User: The target is Transcription elongation factor 1 homolog, from Eukaryota, and the binder is a 69-residue minibinder. Everything said here about structure or binding is inferred by computation; none of it has been measured.
Target sequence: MGKRKSSRKPQGSKKREPLETQFTCLFCNHPKAVTCKIDTTARIGYLKCKVCGQEWSHDTDALSEPIDVYSLWIDACEEVNKEN
Starting binder, the first parent sequence: SSSAFLEYLEDKAEKLAEAIQAMEAAGGASEDSEEYQQLKQQYEGTLDLIETYEKILEYRAAKAKAKSS

Co-folded model of the target and the binder:
């Protein structure tokens, strides 16, 4: 399975860190619709989509970042989509 | 395994790009076309998700190597 070249614009210098708190929703595919936040005192990360209203949360550790919360959400969705 | 999800996203992006190109070729690519705007929005979101997921994979690999000391 060969990797295809994306038709994305090749701005070469766009290896900047992505936004820390906004991501594409896995349900509605709207860009920057999901905001991830972490309560470091409670060690809970949560997210909410401003378009479709999806909400999700998971426990986190002291080194967790908003991208980790989003990453965990992807894992949970992959588990559900694994055939059924 | 993470590569199946990435392949799914790349296939989706390709299909969206094809639909957009077909609409543009047929002359239906106008700002007041809701179908055209929805296709473009979904395409942009899918590309953003591909980029974000690739960064997540790199981040996870780096974290796993640091933890295996």
């Amino acid at each position: 399975m060969g990797k295809r070249k994306s038709s994305r614009k090749p701005q070469g210098s766009k290896k900047r860190e992505p936004l820390e708190t906004q991501f594409t929703c896995l349900f509605c595919n709207h860009p920057k619709a999901v905001t991830c936040k972490i309560d470091t005192t409670a060690r809970i990360g949560y997210l909410k989509c401003k378009v479709c209203g999806q909400e999700w949360s998971h426990d986190t550790d002291a080194l967790s970042e908003p991208i980790d919360v989003y990453s965990l959400w992807i894992d949970a969705c992959e588990e559900v989509n694994k055939e059924n | 395994s993470s590569s199946a999800f990435l392949e799914y996203l790349e296939d989706k992006a390709e299909k969206l790009a094809e639909a957009i190109q077909a609409m543009e070729a047929a002359g239906g690519a106008s700002e007041d076309s809701e179908e055209y705007q929805q296709l473009k929005q979904q395409y942009e979101g899918t590309l953003d998700l591909i980029e974000t997921y690739e960064k997540i994979l790199e981040y996870r690999a780096a974290k796993a190597k640091a933890k295996s000391s």
Take E54D and K63M together, both in the binder's second helix. How does that variant compare?

Model: It ranks lower than the parent sequence, which stays as it is. In the parent, the binder's Lys63 forms a salt bridge with the target's Asp68, while Glu54 has no steady target contact. The variant's interface isn't modelled dependably, so its new contacts can't be read. Met has no charge to offer Asp68, which may be part of the problem, but the two mutations aren't separated.

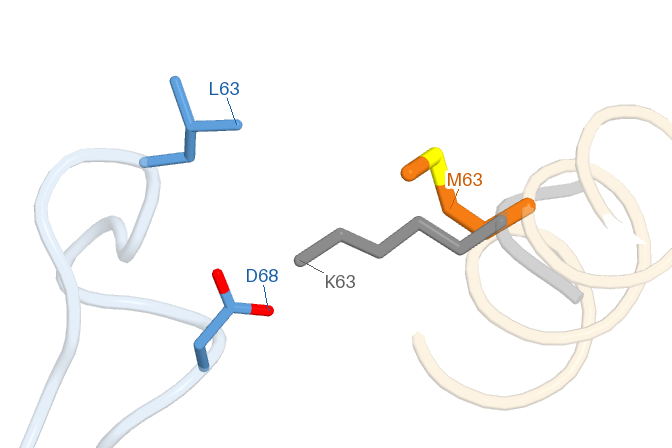
K63M in close-up, with the old side chain in gray, the new one in orange and the target's Leu63 and Asp68 in blue. In every panel, a dashed line is a polar contact in that particular model; some don't hold up in repeat predictions, and the text doesn't count them.

User: Next, T46R with E51Q, again in the second helix. Does adding one charge and removing another matter?

Model: This variant is inferior by the score, so neither mutation is kept. The binder's Thr46 hydrogen-bonds to the target's Asn29 in the parent sequence; Glu51 touches nothing steadily. With both changed, the model gives no trustworthy placement of the interface. A long, charged Arg may suit the spot beside Asn29 poorly, though E51Q could also contribute.

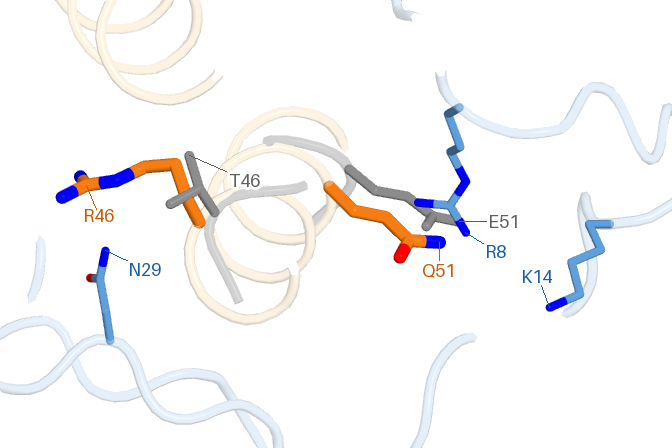
T46R and E51Q laid onto the parent's pose, with the target's Arg8, Lys14 and Asn29.

User: What about R60K, which keeps the positive charge?

Model: It ranks level with the parent sequence, and Arg60 is retained. Arg60 hydrogen-bonds to the target's Ser71, both side chain and backbone, and forms a salt bridge with Asp75, all on one target helix. Lys60 keeps only a hydrogen bond to Ser71. Elsewhere, the binder's Gly45 loses its backbone hydrogen bond to Thr24, and Ile56 no longer reaches Ser71. The contacts alone would suggest a loss, so they don't explain the tie; the preserved charge may help.

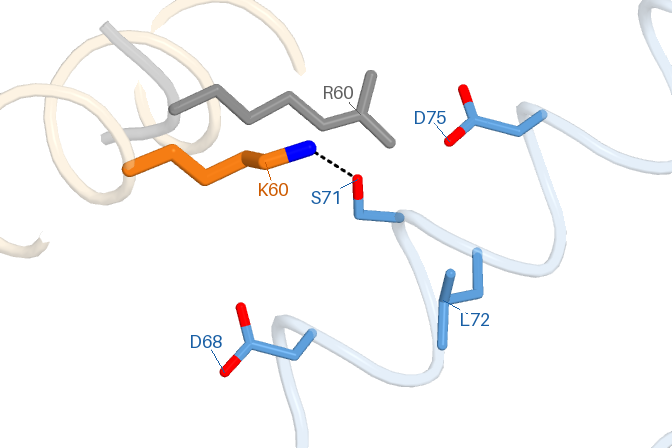
R60K in close-up, with the target's Asp68, Ser71, Leu72 and Asp75.

User: And R60E, which reverses the charge at that position?

Model: That one ranks lower, and the parent sequence still has Arg60. The same contacts with Ser71 and Asp75 are at stake, but here the predicted interface is too uncertain to show what replaces them. A negative Glu would be expected to repel the target's Asp75, whereas Lys at least keeps the favorable sign.

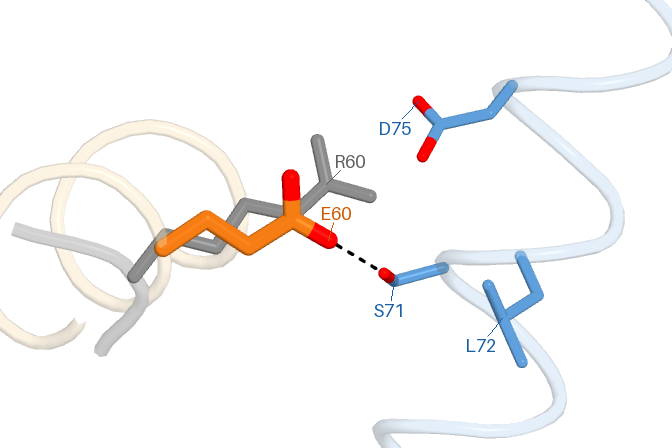
R60E in close-up, with the target's Ser71, Leu72 and Asp75.

User: Gly45 has no side chain to speak of. What does G45Q do?

Model: The variant is inferior by the score, so Gly45 stays. In the parent sequence, this residue of the second helix uses its own backbone to hydrogen-bond to the target's Thr24, in a loop. Once Gln is there, the interface can't be placed with confidence. The likely issue is size: a glycine leaves room for close approach, and a longer side chain may take it away.

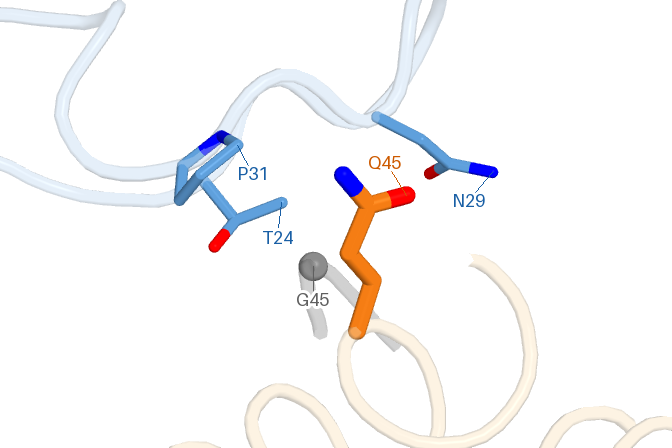
G45Q in close-up, with the target's Thr24, Asn29 and Pro31.

User: Now Y59R, further along the same helix. An aromatic ring is exchanged for a positive charge.

Model: It ranks far higher, and Arg59 becomes part of the parent sequence. Tyr59 sits against the target's Ile67 and Asp68 and hydrogen-bonds to Asp68. Arg59 still lies against Ile67 but now forms a salt bridge with Asp68. Pairing opposite charges there is a plausible reason for the gain. The other shifts are mixed: the binder's Gln42 gains a backbone hydrogen bond to Asn29, while Leu49 loses its contact with Thr24 and Arg60 its hydrogen bond to the backbone of Ser71.

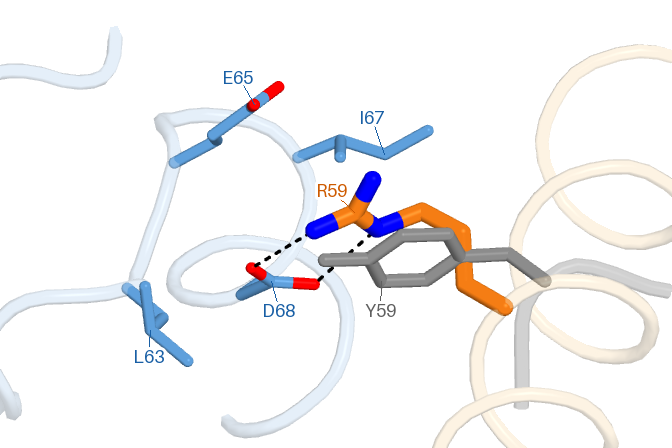
Y59R in close-up, with the target's Leu63, Glu65, Ile67 and Asp68.

User: With Arg59 in place, how does L49M fare?

Model: It ranks about the same, so the parent sequence keeps Leu49. That leucine nestles against the target's Leu26 and Tyr70; Met49 touches Thr24 and Leu26 instead. Both side chains are nonpolar and similar in size, which probably explains why the exchange is tolerated.

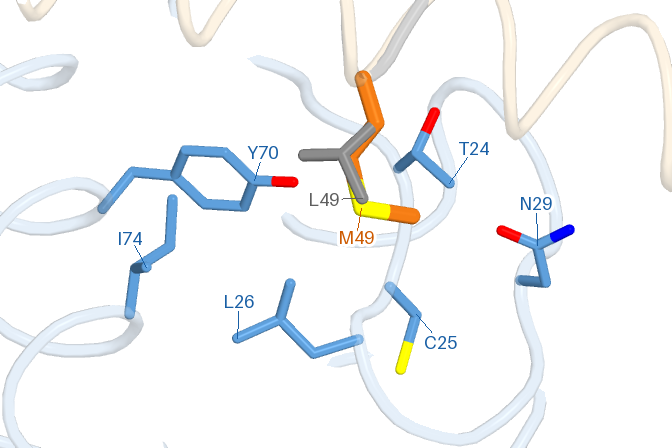
L49M in close-up, with the target's Thr24, Cys25, Leu26, Asn29, Tyr70 and Ile74.

User: Consider F5W in the first helix together with D48E in the second.

Model: The variant matches the parent sequence by the score, and neither mutation is carried forward. Phe5 rests against the target's Ile74 and Glu78, but Trp5 only grazes Leu26 and Glu78. Meanwhile, Asp48 has a hydrogen bond to Thr24, and Glu48 does more: it keeps that bond, adds hydrogen bonds to the backbone of Thr24 and Lys32, forms a salt bridge with Lys32, and lies against Phe23 and Pro31. A weaker contact at one end may offset richer ones at the other, but the pair can't settle that.

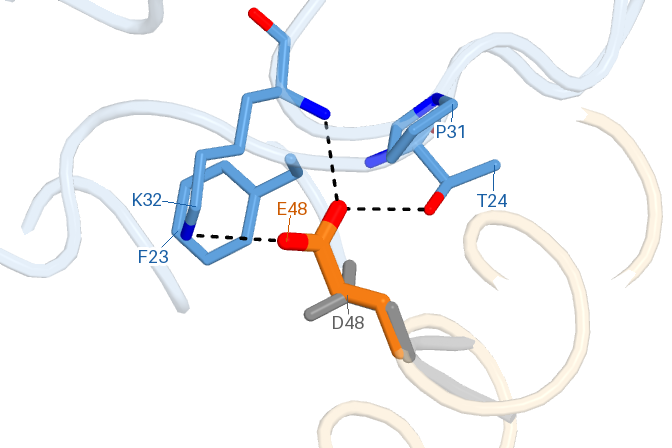
D48E in close-up, with the target's Phe23, Thr24, Pro31 and Lys32.

User: Then G45Y with R59K, which revisits two positions at once?

Model: This ranks far lower, so Gly45 and Arg59 both remain. In the parent sequence, Gly45 makes its backbone hydrogen bond to Thr24, and Arg59 contacts Ile67 and pairs with Asp68. The model loses any reliable view of the interface in the variant. Tyr is bulky where G45Q already ranks lower, so crowding is a reasonable suspicion. Whether Lys59 also does harm remains unknown, since it does keep the positive charge.

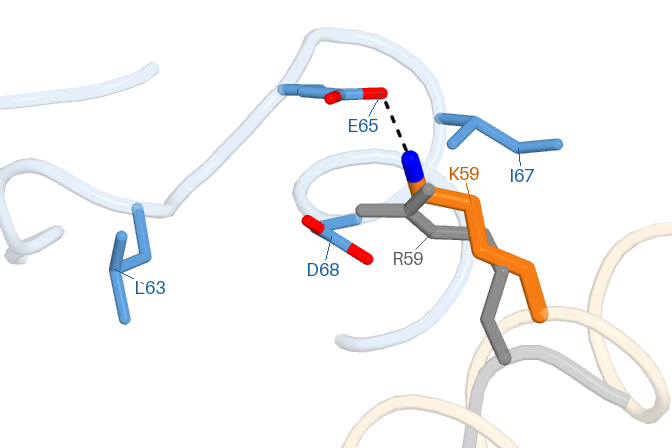
R59K in close-up, with the target's Leu63, Glu65, Ile67 and Asp68.

User: Q41I and T46I swap two polar residues of the second helix for greasy ones. What happens?

Model: The variant is superior by the score, and both isoleucines join the parent sequence. Gln41 hydrogen-bonds to the target's His30 and lies against it; Ile41 keeps only the latter contact. Thr46 gives up its hydrogen bond to Asn29, and Ile46 sits against that residue instead. Leu49 also regains Thr24, while Gln42 loses its backbone hydrogen bond to Asn29. Nonpolar contact may be worth more than the lost hydrogen bonds here, but the mutations' separate shares are unknown.

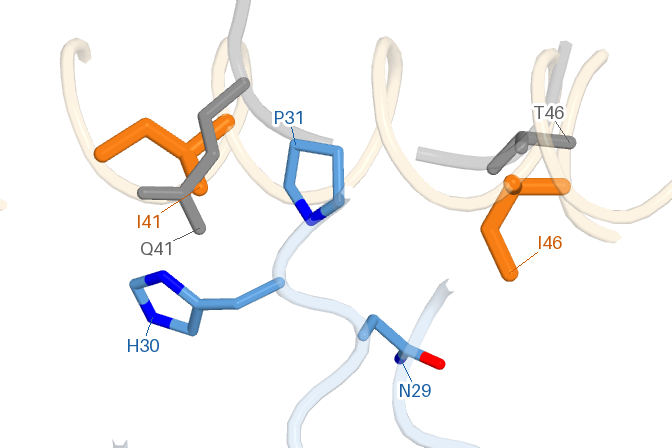
Q41I and T46I in close-up, with the target's Asn29, His30 and Pro31.

User: D32L lies in a binder loop and Q38E near the start of the second helix. Together, do they change the ranking?

Model: They do: the variant ranks higher, and the parent sequence now includes Leu32 and Glu38. Residue 32 has no steady target contact before or after, so the interface offers no explanation for any effect of D32L. Gln38 only brushes the target's His30, whereas Glu38 hydrogen-bonds to it and rests against it. A negative side chain may suit the histidine better, though this variant alone can't credit Q38E.

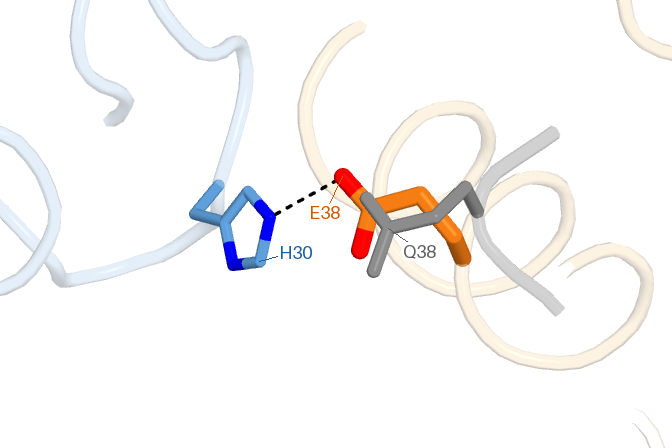
Q38E in close-up, with the target's His30.

User: What does A22D do in the first helix?

Model: It leaves the ranking essentially unchanged, and Ala22 is kept. Neither Ala22 nor Asp22 has a steady contact with the target. That fits a position away from the interface, where a new charge has little to act on.

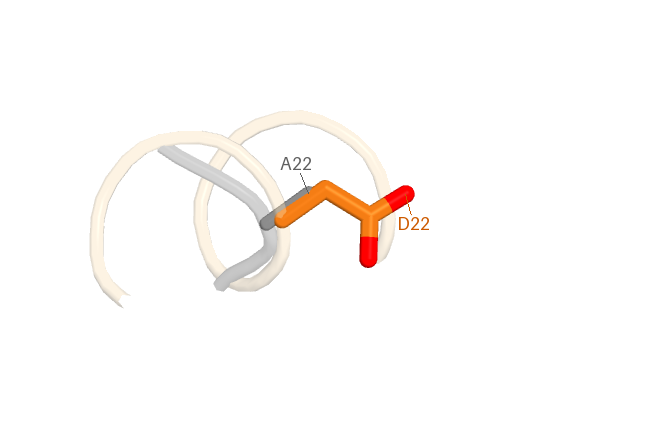
A22D in close-up, with no target residue near enough to be drawn.

User: Back to position 38, this time with E38L, a nonpolar residue.

Model: The variant ranks lower, so Glu38 stays. The parent's hydrogen bond to His30 disappears, and Leu38 makes only slight contact with that target residue. Leucine's side chain can't hydrogen-bond, a likely reason for the drop. Because this mutation is tested alone, it supports Glu over Leu here.

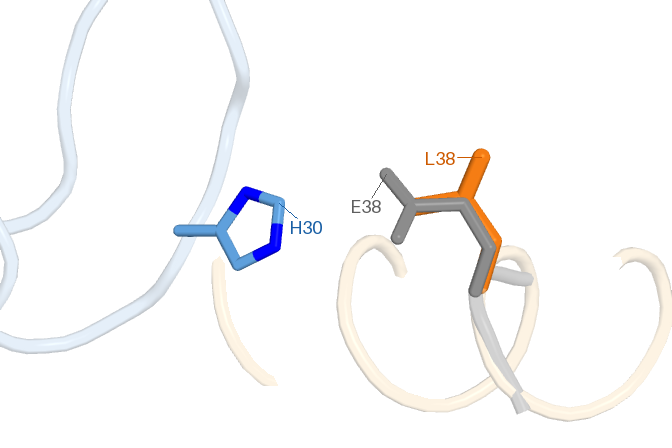
E38L in close-up, with the target's His30.

User: How about G45S with L49R, a small change beside a drastic one?

Model: It is far inferior by the score, and the parent sequence is unchanged. At stake are Gly45's backbone hydrogen bond to Thr24 and Leu49's contacts with the target's Thr24, Leu26 and Tyr70. No dependable interface emerges from the model. Putting a charge where a nonpolar side chain meets Leu26 and Tyr70 is a likely fault, but Ser45 may share the blame.

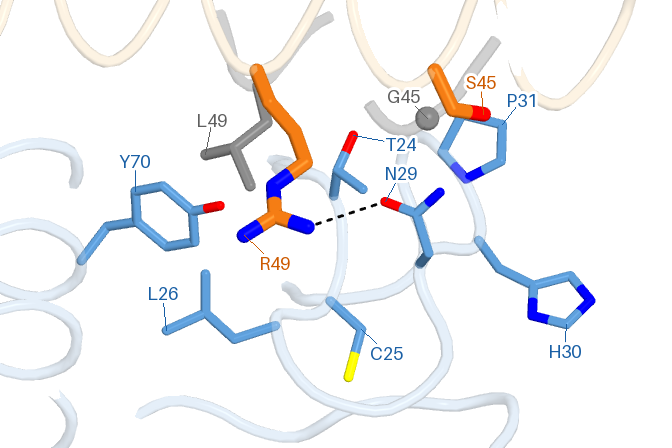
G45S and L49R in close-up, with the target's Thr24, Cys25, Leu26, Asn29, His30, Pro31 and Tyr70.

User: And D48W, which replaces a small acid with a large aromatic?

Model: It ranks lower, leaving Asp48 in place. The hydrogen bond to the target's Thr24 is lost, and Trp48 merely skims Glu20, Gln22 and Thr24. Trp lacks the negative charge of Asp, and its bulk appears to find no good surface to rest on.

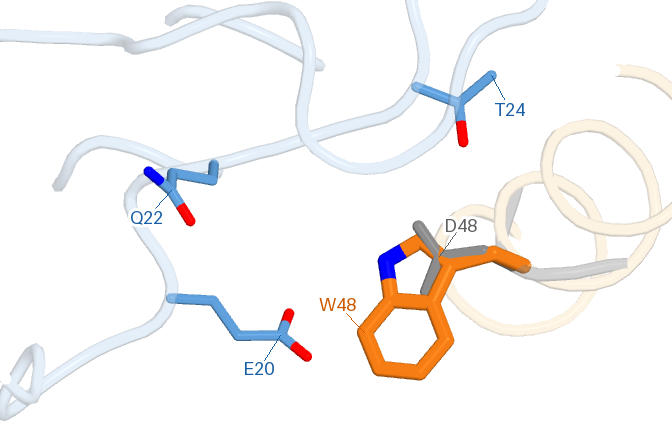
D48W in close-up, with the target's Glu20, Gln22 and Thr24.

User: D48E returns, now paired with K55Y. Is that any different?

Model: The variant ranks on a par with the parent sequence, so neither mutation is adopted. Asp48's hydrogen bond to Thr24 gives way to a salt bridge between Glu48 and the target's Lys32. Lys55 loses its salt bridge with Glu20, while Tyr55 lies against Pro18 and Ile67. One set of contacts seems to replace another without a net gain.

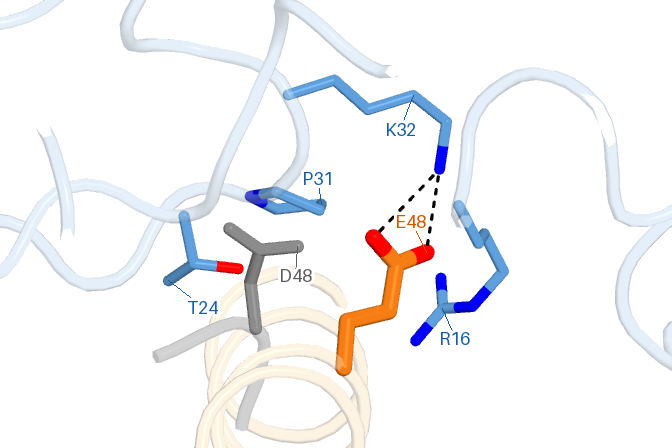
D48E in close-up, with the target's Arg16, Thr24, Pro31 and Lys32.

User: What of E44F, in the second helix near Pro31?

Model: By the score it is neither superior nor inferior, and Glu44 remains. Glu44 rests against the target's Pro31; Phe44 has no steady target contact. Losing that contact costs nothing noticeable, so it probably contributes little.

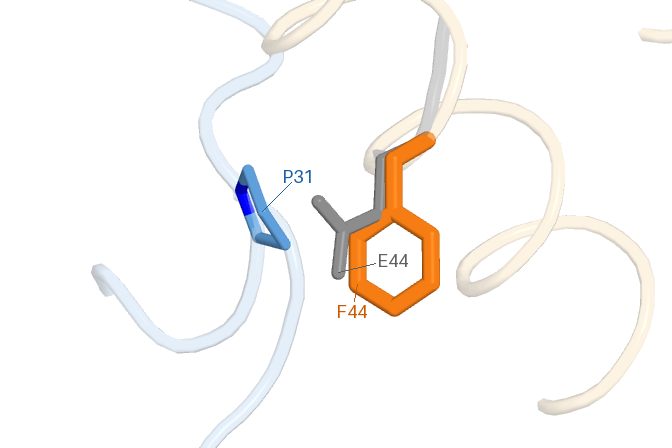
E44F in close-up, with the target's Pro31.

User: Finally, D48E combined with L49M?

Model: This ranks about equal to the parent sequence, which keeps Asp48 and Leu49. Glu48 again exchanges the hydrogen bond to Thr24 for a salt bridge with Lys32. Met49 stays against Thr24 and Leu26 but loses Tyr70, while the binder's Thr52 gains contact with Ile67. Both replacements preserve the character of the originals, acidic and nonpolar, which may be why little changes.

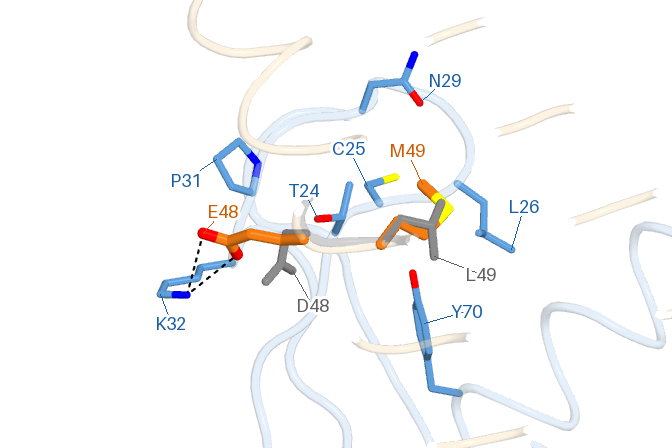
D48E and L49M in close-up, with the target's Thr24, Cys25, Leu26, Asn29, Pro31, Lys32 and Tyr70.

User: Which sequence stands best at the end?

Model: The last parent sequence, carrying D32L, Q38E, Q41I, T46I and Y59R. It ranks far higher than the starting binder, and its interface is predicted with confidence.
Best binder: SSSAFLEYLEDKAEKLAEAIQAMEAAGGASELSEEYQELKIQYEGILDLIETYEKILERRAAKAKAKSS

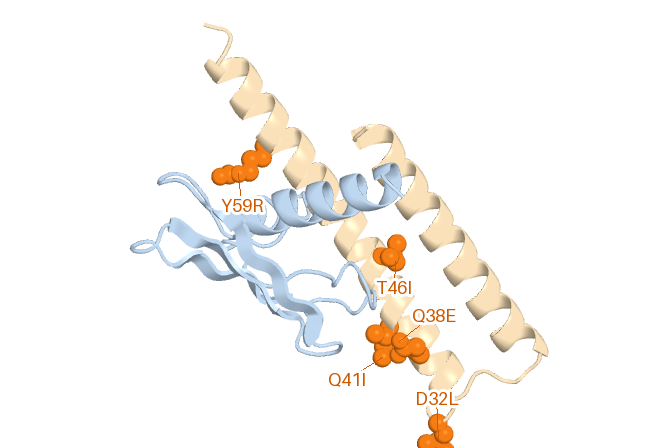
The whole complex, with the target in pale blue, the binder in pale orange and the side chains changed from the start as orange spheres.

User: So what does this target want from a binder?

Model: The predictions favor a second helix that carries most of the interface, with different chemistry along its length.

Toward its end, they favor positive charge facing the target's acidic Asp68 and Asp75. Arg59 gives the clearest single gain. At position 60, Arg and Lys rank alike, while Glu ranks lower. Lys63 also pairs with Asp68, but its value is less certain because K63M is tested only alongside E54D.

In the middle, Leu49 meets Leu26 and Tyr70. Leu or Met serves there; Arg is best avoided, with the caution that it appears only with G45S. Gly45 should stay small: Gln ranks lower by itself, and the Tyr and Ser variants, each with a second mutation, rank far lower. Position 48 favors an acid, Asp or Glu, over Trp.

Near the target's Asn29 and His30, Ile41 and Ile46 are favored as a pair, and Glu38 is preferred to Leu. Positions 44 and 55 look more forgiving, though K55Y is tested only with D48E.

Phe5, Thr52, Tyr53 and Ile56 also touch the target, but only Phe5 is varied, and only in a pair, so their importance rests on modelled contacts. The benefit seen with D32L and Q38E together can't be divided between them. Whether any of these binders works in reality remains unknown.